# Refining a nanobody against a Tetrahymena antiporter protein

The target is an oxalate/formate antiporter protein from Tetrahymena thermophila, possibly just one domain of it. The binder is a nanobody, and both chains are numbered sequentially, not by an antibody scheme. Every structure and outcome here is a computed view of the interface, not a laboratory measurement.

Target sequence: MIQQIKKYNNLEEFKSSSLLSLQVLHIQMRKIGDEGASGLGSALANCINLSNLTLELSYNQIGAIGASGLGSALANCINLSNLTLDLGENQIGDEGASGLGSALANCINLSNLTLDLEQKQFICFGL

Starting design: QVKLEESGGGLVQAGGSLRLSCAASERLSSRTVSAWFRQAPGAEREFVAVIYGGSGFTYYADSVKGRFTISRDNAKVTVYLQMNNLKREDTAVYFCAVSLRRKISISESWYDYWGQGTQVTVSS

Predicted complex (target, then binder):
Amino acid sequence: MIQQIKKYNNLEEFKSSSLLSLQVLHIQMRKIGDEGASGLGSALANCINLSNLTLELSYNQIGAIGASGLGSALANCINLSNLTLDLGENQIGDEGASGLGSALANCINLSNLTLDLEQKQFICFGL
Amino acid sequence: QVKLEESGGGLVQAGGSLRLSCAASERLSSRTVSAWFRQAPGAEREFVAVIYGGSGFTYYADSVKGRFTISRDNAKVTVYLQMNNLKREDTAVYFCAVSLRRKISISESWYDYWGQGTQVTVSS
Repeated sequence: MIQQIKKYNNLEEFKSSSLLSLQVLHIQMRKIGDEGASGLGSALANCINLSNLTLELSYNQIGAIGASGLGSALANCINLSNLTLDLGENQIGDEGASGLGSALANCINLSNLTLDLEQKQFICFGL
Repeated sequence: QVKLEESGGGLVQAGGSLRLSCAASERLSSRTVSAWFRQAPGAEREFVAVIYGGSGFTYYADSVKGRFTISRDNAKVTVYLQMNNLKREDTAVYFCAVSLRRKISISESWYDYWGQGTQVTVSS
């Protein structure tokens, strides 16, 4: 049976929704930072019936701690079978990518995983 | 056209170790996604491990986690699979695969280039 995709682009609206009822979820956020990623992760950890998740989180200034925390929170989604995670153009670095990989290893029912971890090298400050 | 050649397979006793290598015919970008898959007799090809050179990301199938380690030598464009504490169920042909699309996936359909495979046989 195909479930309707629930879509959110506002973190507070997502956090106040009926998290236990979500099965197919699409989240797109901007400018949430590590603190926002942590809040998102905490809410996602309560989505225990989730089977399909798309997170579009490019350009969110998420660092290593936020990325690892998102991965760890998803381990609570024991029914998760399909994950698409776009963390492109954030600040997660090699440490965050390694931590994310370790955390996602606990998502034991994944049959599909697609990650975008592309990080462009920008010289913004400290030249 | 990138060509991949696996080596290091063979016969090993249960509990033993092997190290597989995958050599590319030309240098690849450090951002290339490299993976190992395996196919046991009568089974479909299954994901084993993946590495993304640009960020140090690795991911493993549950059946090999803690026993297998994927690594890369970007200077020599070689991908390795260190297999420790081998079990009879690890017997399979092991394939190296590479994707140039800069996205990491455990699905074999994402990989553009494949080696011919190397046999690993684990005996009691």

The starting design meets the target mainly through two loops. In CDR2, Phe57 and Tyr59 rest on a leucine-rich patch between a target helix and strand. In CDR3, Ile104 and Ile106 pair with that strand through backbone hydrogen bonds to target Leu115 and Leu113. Arg31 of CDR1 adds a salt bridge to target Glu118.

Each trial swaps binder residues in the working design, the best so far, and is compared with it.

## 1. Lys103Ile

Lys103 in CDR3 packs against target Asp116. The Lys103Ile variant is predicted to bind more strongly than the starting design and becomes the working design.

Isoleucine keeps that contact, while binder Arg102 gains a backbone hydrogen bond to target Leu117. Side chains branched at the beta carbon favor extended backbones, so isoleucine may steady the strand pairing.

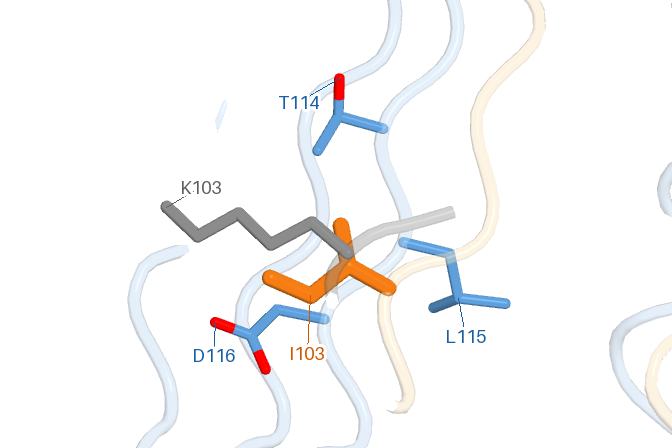
Lys103Ile beside target Thr114, Leu115 and Asp116, with the old side chain gray, the new one orange and target residues blue. Here and below, any dashes link polar atoms that lie close in one sampled model; the text goes by what most predictions agree on, which may be fewer bonds.

## 2. Ile103Met

The newly placed Ile103 lies against target Asp116. Changing it to methionine is predicted to destabilize binding, so isoleucine stays.

Methionine still reaches target Asp116, but binder Phe57 and Tyr59 lose contact with target Leu104 and Leu110, respectively. Like lysine, methionine is unbranched and flexible, which suggests that shape matters here beyond hydrophobicity.

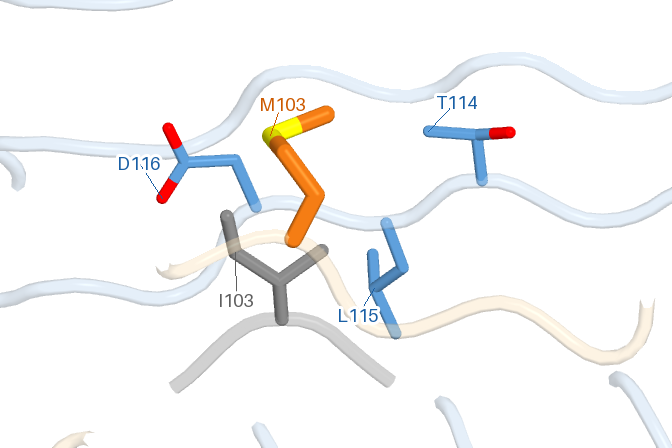
Ile103Met beside target Thr114, Leu115 and Asp116.

## 3. Arg102Gly

Arg102 in CDR3 packs against target Leu117 and shares a backbone hydrogen bond with it. In the prediction, Arg102Gly performs on par with the working design and is not adopted.

Glycine gives up the packing but keeps the hydrogen bond, so the side chain seems to add little in this setting.

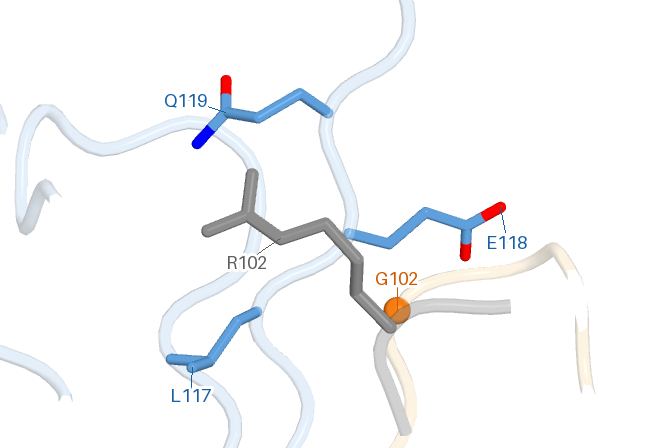
Arg102Gly near target Leu117, Glu118 and Gln119.

## 4. Tyr59His

Tyr59 in CDR2 touches target Leu104, Leu110 and Leu113 and hydrogen-bonds to the backbone of target Cys107. The Tyr59His variant is expected to bind worse, and tyrosine remains.

Of those partners, histidine retains only Leu113. Its smaller, more polar ring probably covers the leucines less well.

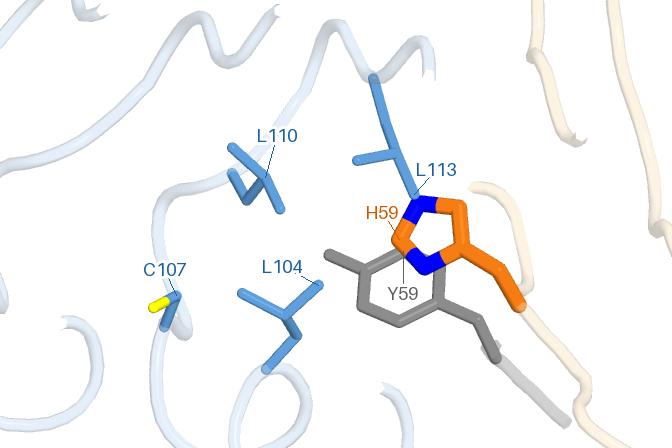
Tyr59His among target Leu104, Cys107, Leu110 and Leu113.

## 5. Tyr111Phe

Tyr111 in CDR3 makes no lasting contact with the target. With phenylalanine there, predicted binding is as strong as before, and the working design stands.

The new ring also stays clear of the target, so the missing hydroxyl apparently matters little to the interface.

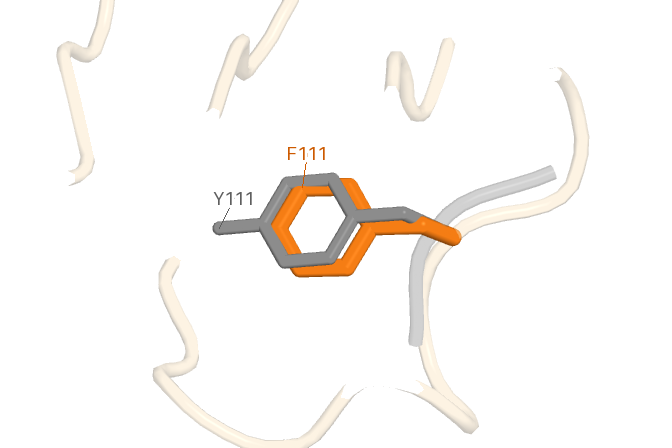
Tyr111Phe, with no target residue near enough to draw.

## 6. Ile104Val

Ile104 in CDR3 packs against target Leu115 and pairs with its backbone. The computed verdict on Ile104Val is neutral for binding, and isoleucine is retained.

Valine preserves both interactions. It is one carbon smaller but also beta-branched, which likely lets it do the same job.

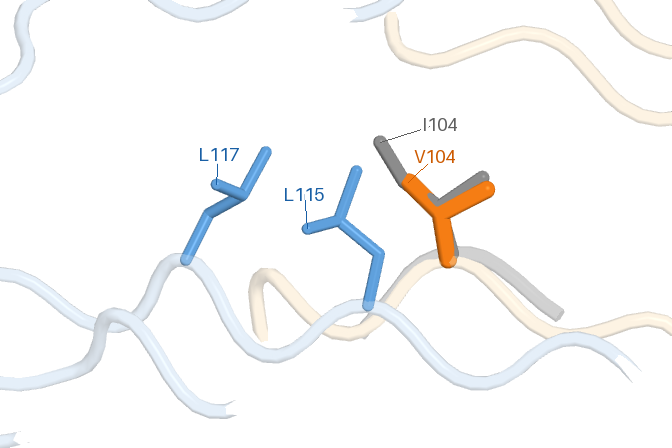
Ile104Val beside target Leu115 and Leu117.

## 7. Gly53Leu/Gly56Pro

Neither of these CDR2 glycines touches the target consistently. Gly53Leu/Gly56Pro is predicted to outperform the working design, and both swaps are carried forward.

Pro56 packs against target Asp94, while Leu53 finds no stable partner. Binder Phe57 gains contact with target Leu117, although Arg102 loses its hold on that residue. Replacing two flexible glycines may settle the loop, but neither swap can be credited alone.

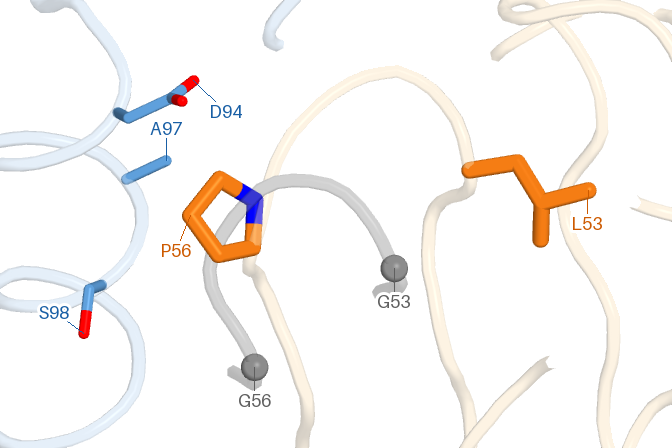
Gly53Leu/Gly56Pro near target Asp94, Ala97 and Ser98.

## 8. Tyr52Trp/Pro56Ser

In CDR2, Tyr52 rests on target Leu117 and Pro56 on target Asp94. The Tyr52Trp/Pro56Ser variant is predicted to bind far worse and is set aside.

Trp52 adds contact with target Ala97, and Ser56 hydrogen-bonds to target Ser98, but binder Phe57 leaves target Leu100 and Leu104. A bulkier ring or a looser loop could be unseating it.

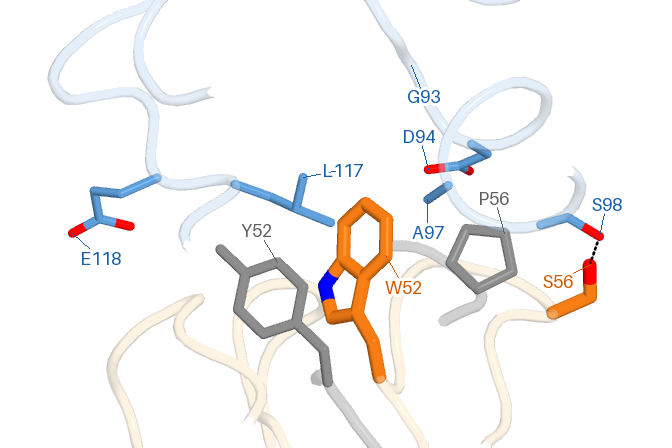
Tyr52Trp/Pro56Ser near target Asp94, Ala97, Ser98 and Leu117.

## 9. Thr58Gly

Thr58, between CDR2's Phe57 and Tyr59, only grazes target Gly101. With Thr58Gly, modelled binding is much weaker than in the working design, so threonine stays.

Gly58 has no lasting contact and the binder shifts position: Pro56 leaves target Asp94, and Tyr52 moves off target Leu117. Threonine probably supports the backbone that presents its aromatic neighbors.

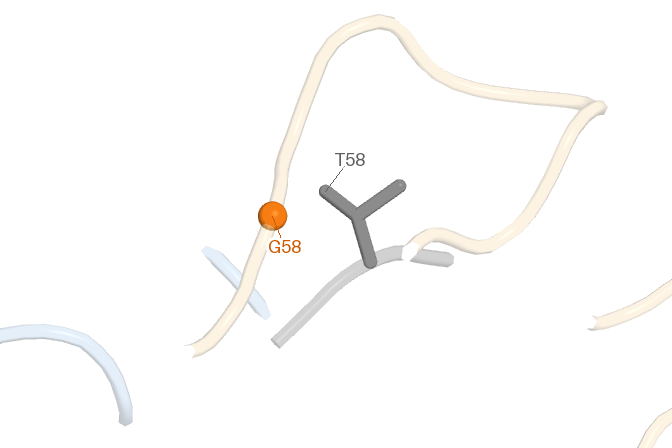
Thr58Gly, with no target residue close enough to show.

## 10. Arg102Gly

In the current working design, Arg102 packs against target Asp116 and Glu118 and forms salt bridges with both. Here Arg102Gly is predicted to stabilize binding, and it joins the working design.

Glycine merely brushes target Leu115 and Asp116, so the contacts do not explain the gain. The same swap was neutral in trial 3, suggesting that its effect depends on the CDR2 changes made since.

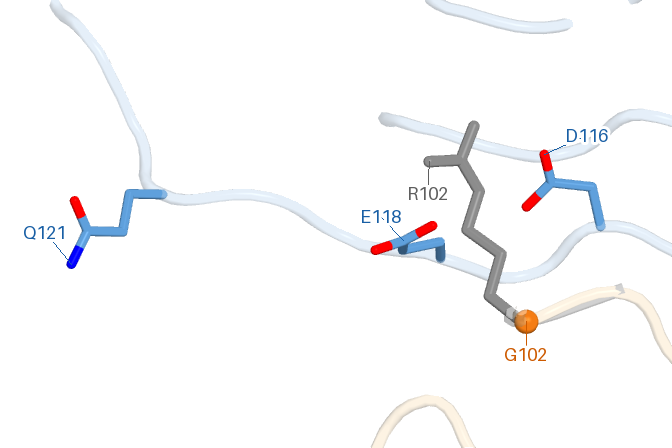
Arg102Gly near target Asp116, Glu118 and Gln121.

## 11. Ile104Met

Ile104 now packs against target Leu115 and Leu117 and retains its backbone bond to Leu115. Ile104Met fares far worse than the working design in the prediction and is dropped.

Methionine makes the same contacts, leaving the loss unexplained by them. Since valine was tolerated, this strand position may prefer beta branching, as binder position 103 seems to.

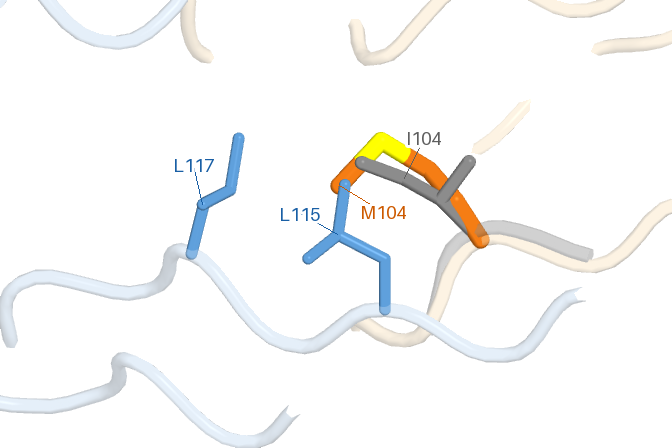
Ile104Met beside target Leu115 and Leu117.

## 12. Pro56His/Phe57Leu

Pro56 touches target Asp94 and shares a backbone hydrogen bond with target Ser98. Phe57 spans target Leu100, Gly101, Leu104, Leu115 and Leu117. The Pro56His/Phe57Leu variant is expected to bind worse and is not kept.

His56 still hydrogen-bonds to target Ser98, but Leu57 reaches only target Ala97 and Gly101. Losing the ring's leucine contacts is a plausible cause, though the histidine may contribute.

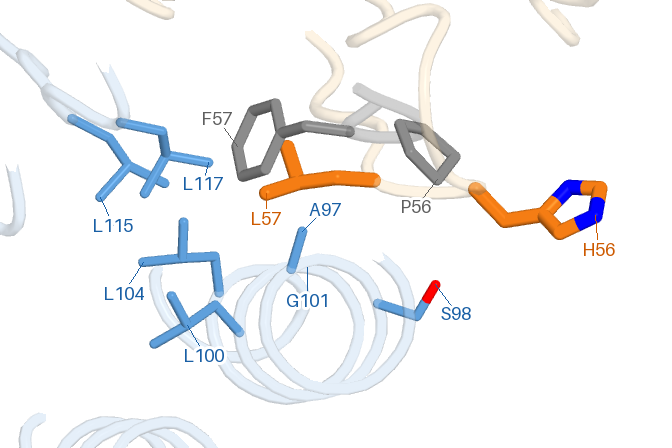
Pro56His/Phe57Leu near target Ala97, Ser98, Leu100, Gly101, Leu104, Leu115 and Leu117.

## 13. Tyr52Phe/Tyr59Val

Tyr52 now lightly touches target Leu117 and Glu118, while Tyr59 packs against target Leu104 and Leu113. The Tyr52Phe/Tyr59Val variant is predicted to bind much less strongly, so both tyrosines remain.

Phe52 sits much as tyrosine did, whereas Val59 loses steady contact altogether. Together with trial 4, this suggests that position 59 needs a large side chain, although the swaps are not separated here.

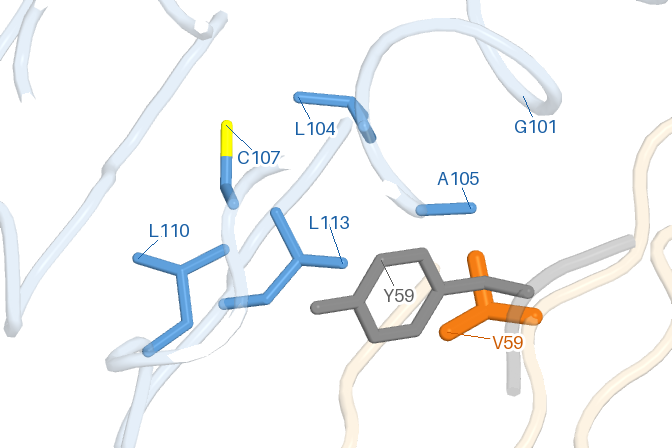
Tyr59Val near target Leu104, Cys107, Leu110 and Leu113.

## 14. Tyr52Arg/Ile106Met

Tyr52 skims target Leu117 and Glu118. Ile106 in CDR3 packs against target Ser111, Asn112 and Leu113, pairing with the last one's backbone. Tyr52Arg/Ile106Met is computed to be strongly destabilizing for binding and is discarded.

Arg52 remains marginal, and Met106 keeps isoleucine's contacts while adding target Leu110. Contacts give no explanation; lost beta branching or the new charge might be responsible.

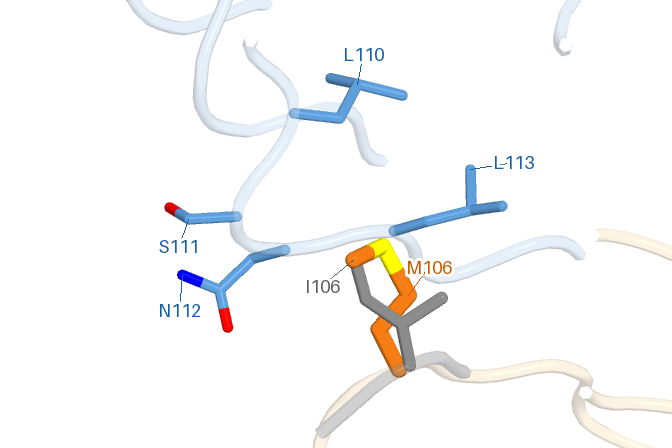
Ile106Met beside target Leu110, Ser111, Asn112 and Leu113.

## 15. Gly102Leu/Ile104Val

Gly102 brushes target Leu115 and Asp116, while Ile104 pairs with target Leu115 and packs against it and Leu117. Gly102Leu/Ile104Val is predicted to perform far below the working design, which stands.

The variant has no reliably placed complex, so its contacts cannot be read. Valine's earlier neutrality casts suspicion on Leu102, but that result came from a different background.

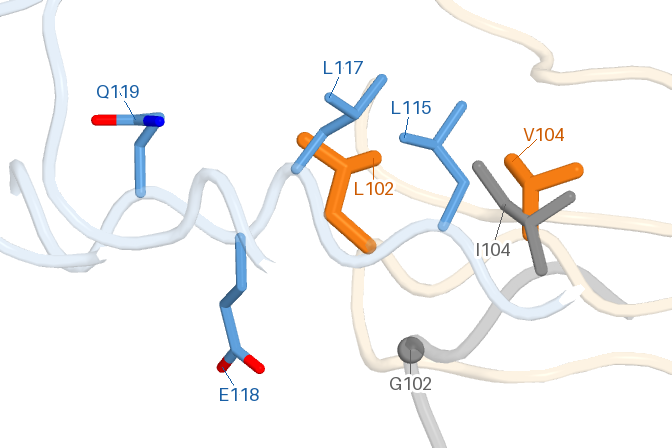
Gly102Leu/Ile104Val with target Leu115, Leu117, Glu118 and Gln119.

## 16. Ser55Asn/Pro56Ser

Ser55 in CDR2 grazes target Asp94, Ala97 and Leu117, and Pro56 engages target Asp94 and Ser98. The Ser55Asn/Pro56Ser variant is predicted to bind about as well and is not adopted.

Asn55 packs against target Asp94 and Ala97, and Ser56 hydrogen-bonds to Asp94. These polar contacts may compensate for proline. Serine's acceptability here also hints that Trp52 drove the loss in trial 8.

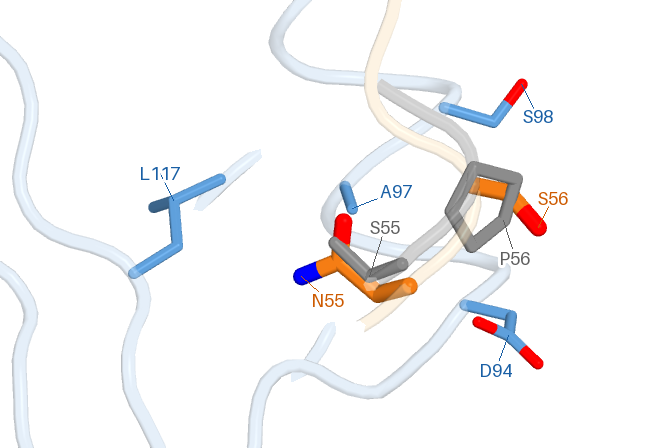
Ser55Asn/Pro56Ser near target Asp94, Ala97, Ser98 and Leu117.

## What this target wants from a binder

The best design, reached in trial 10, carries Gly53Leu/Gly56Pro/Arg102Gly/Lys103Ile. It is predicted to bind far better than the starting design, with a confidently modelled interface.

Final design: QVKLEESGGGLVQAGGSLRLSCAASERLSSRTVSAWFRQAPGAEREFVAVIYLGSPFTYYADSVKGRFTISRDNAKVTVYLQMNNLKREDTAVYFCAVSLRGIISISESWYDYWGQGTQVTVSS

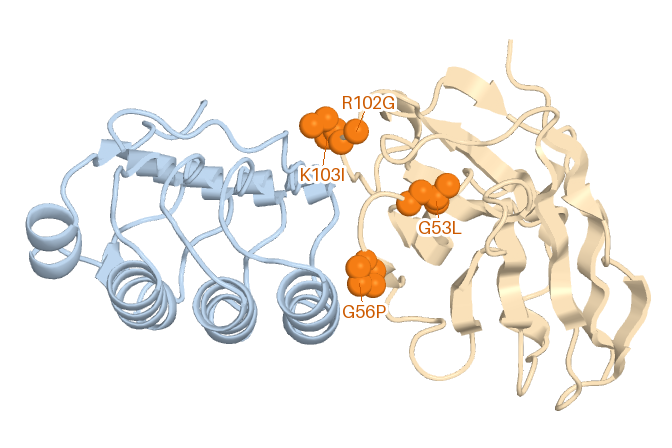
The final complex, with the target pale blue, the binder pale orange and side chains that differ from the start as orange spheres.

The predictions favor large aromatic residues over the target's leucine patch: binder Phe57 and Tyr59, with Thr58 between them. Near target Asp94, they accept either Pro56 or the Asn55/Ser56 pair.

Along the target strand, they favor hydrophobic, beta-branched residues at binder positions 103 and 104, and possibly 106, with backbone pairing to target Leu113 and Leu115. Glycine suits position 102 despite the nearby acidic residues. Binder Arg31's salt bridge to target Glu118 and Lys65's hydrogen bond to the backbone of target Ala105 persist, though neither was varied.

The predictions disfavor methionine in the paired stretch, glycine at 58 and smaller residues at 59. Shrinking Phe57, replacing Tyr52 and placing leucine at 102 also look risky, but each was tried only alongside another swap.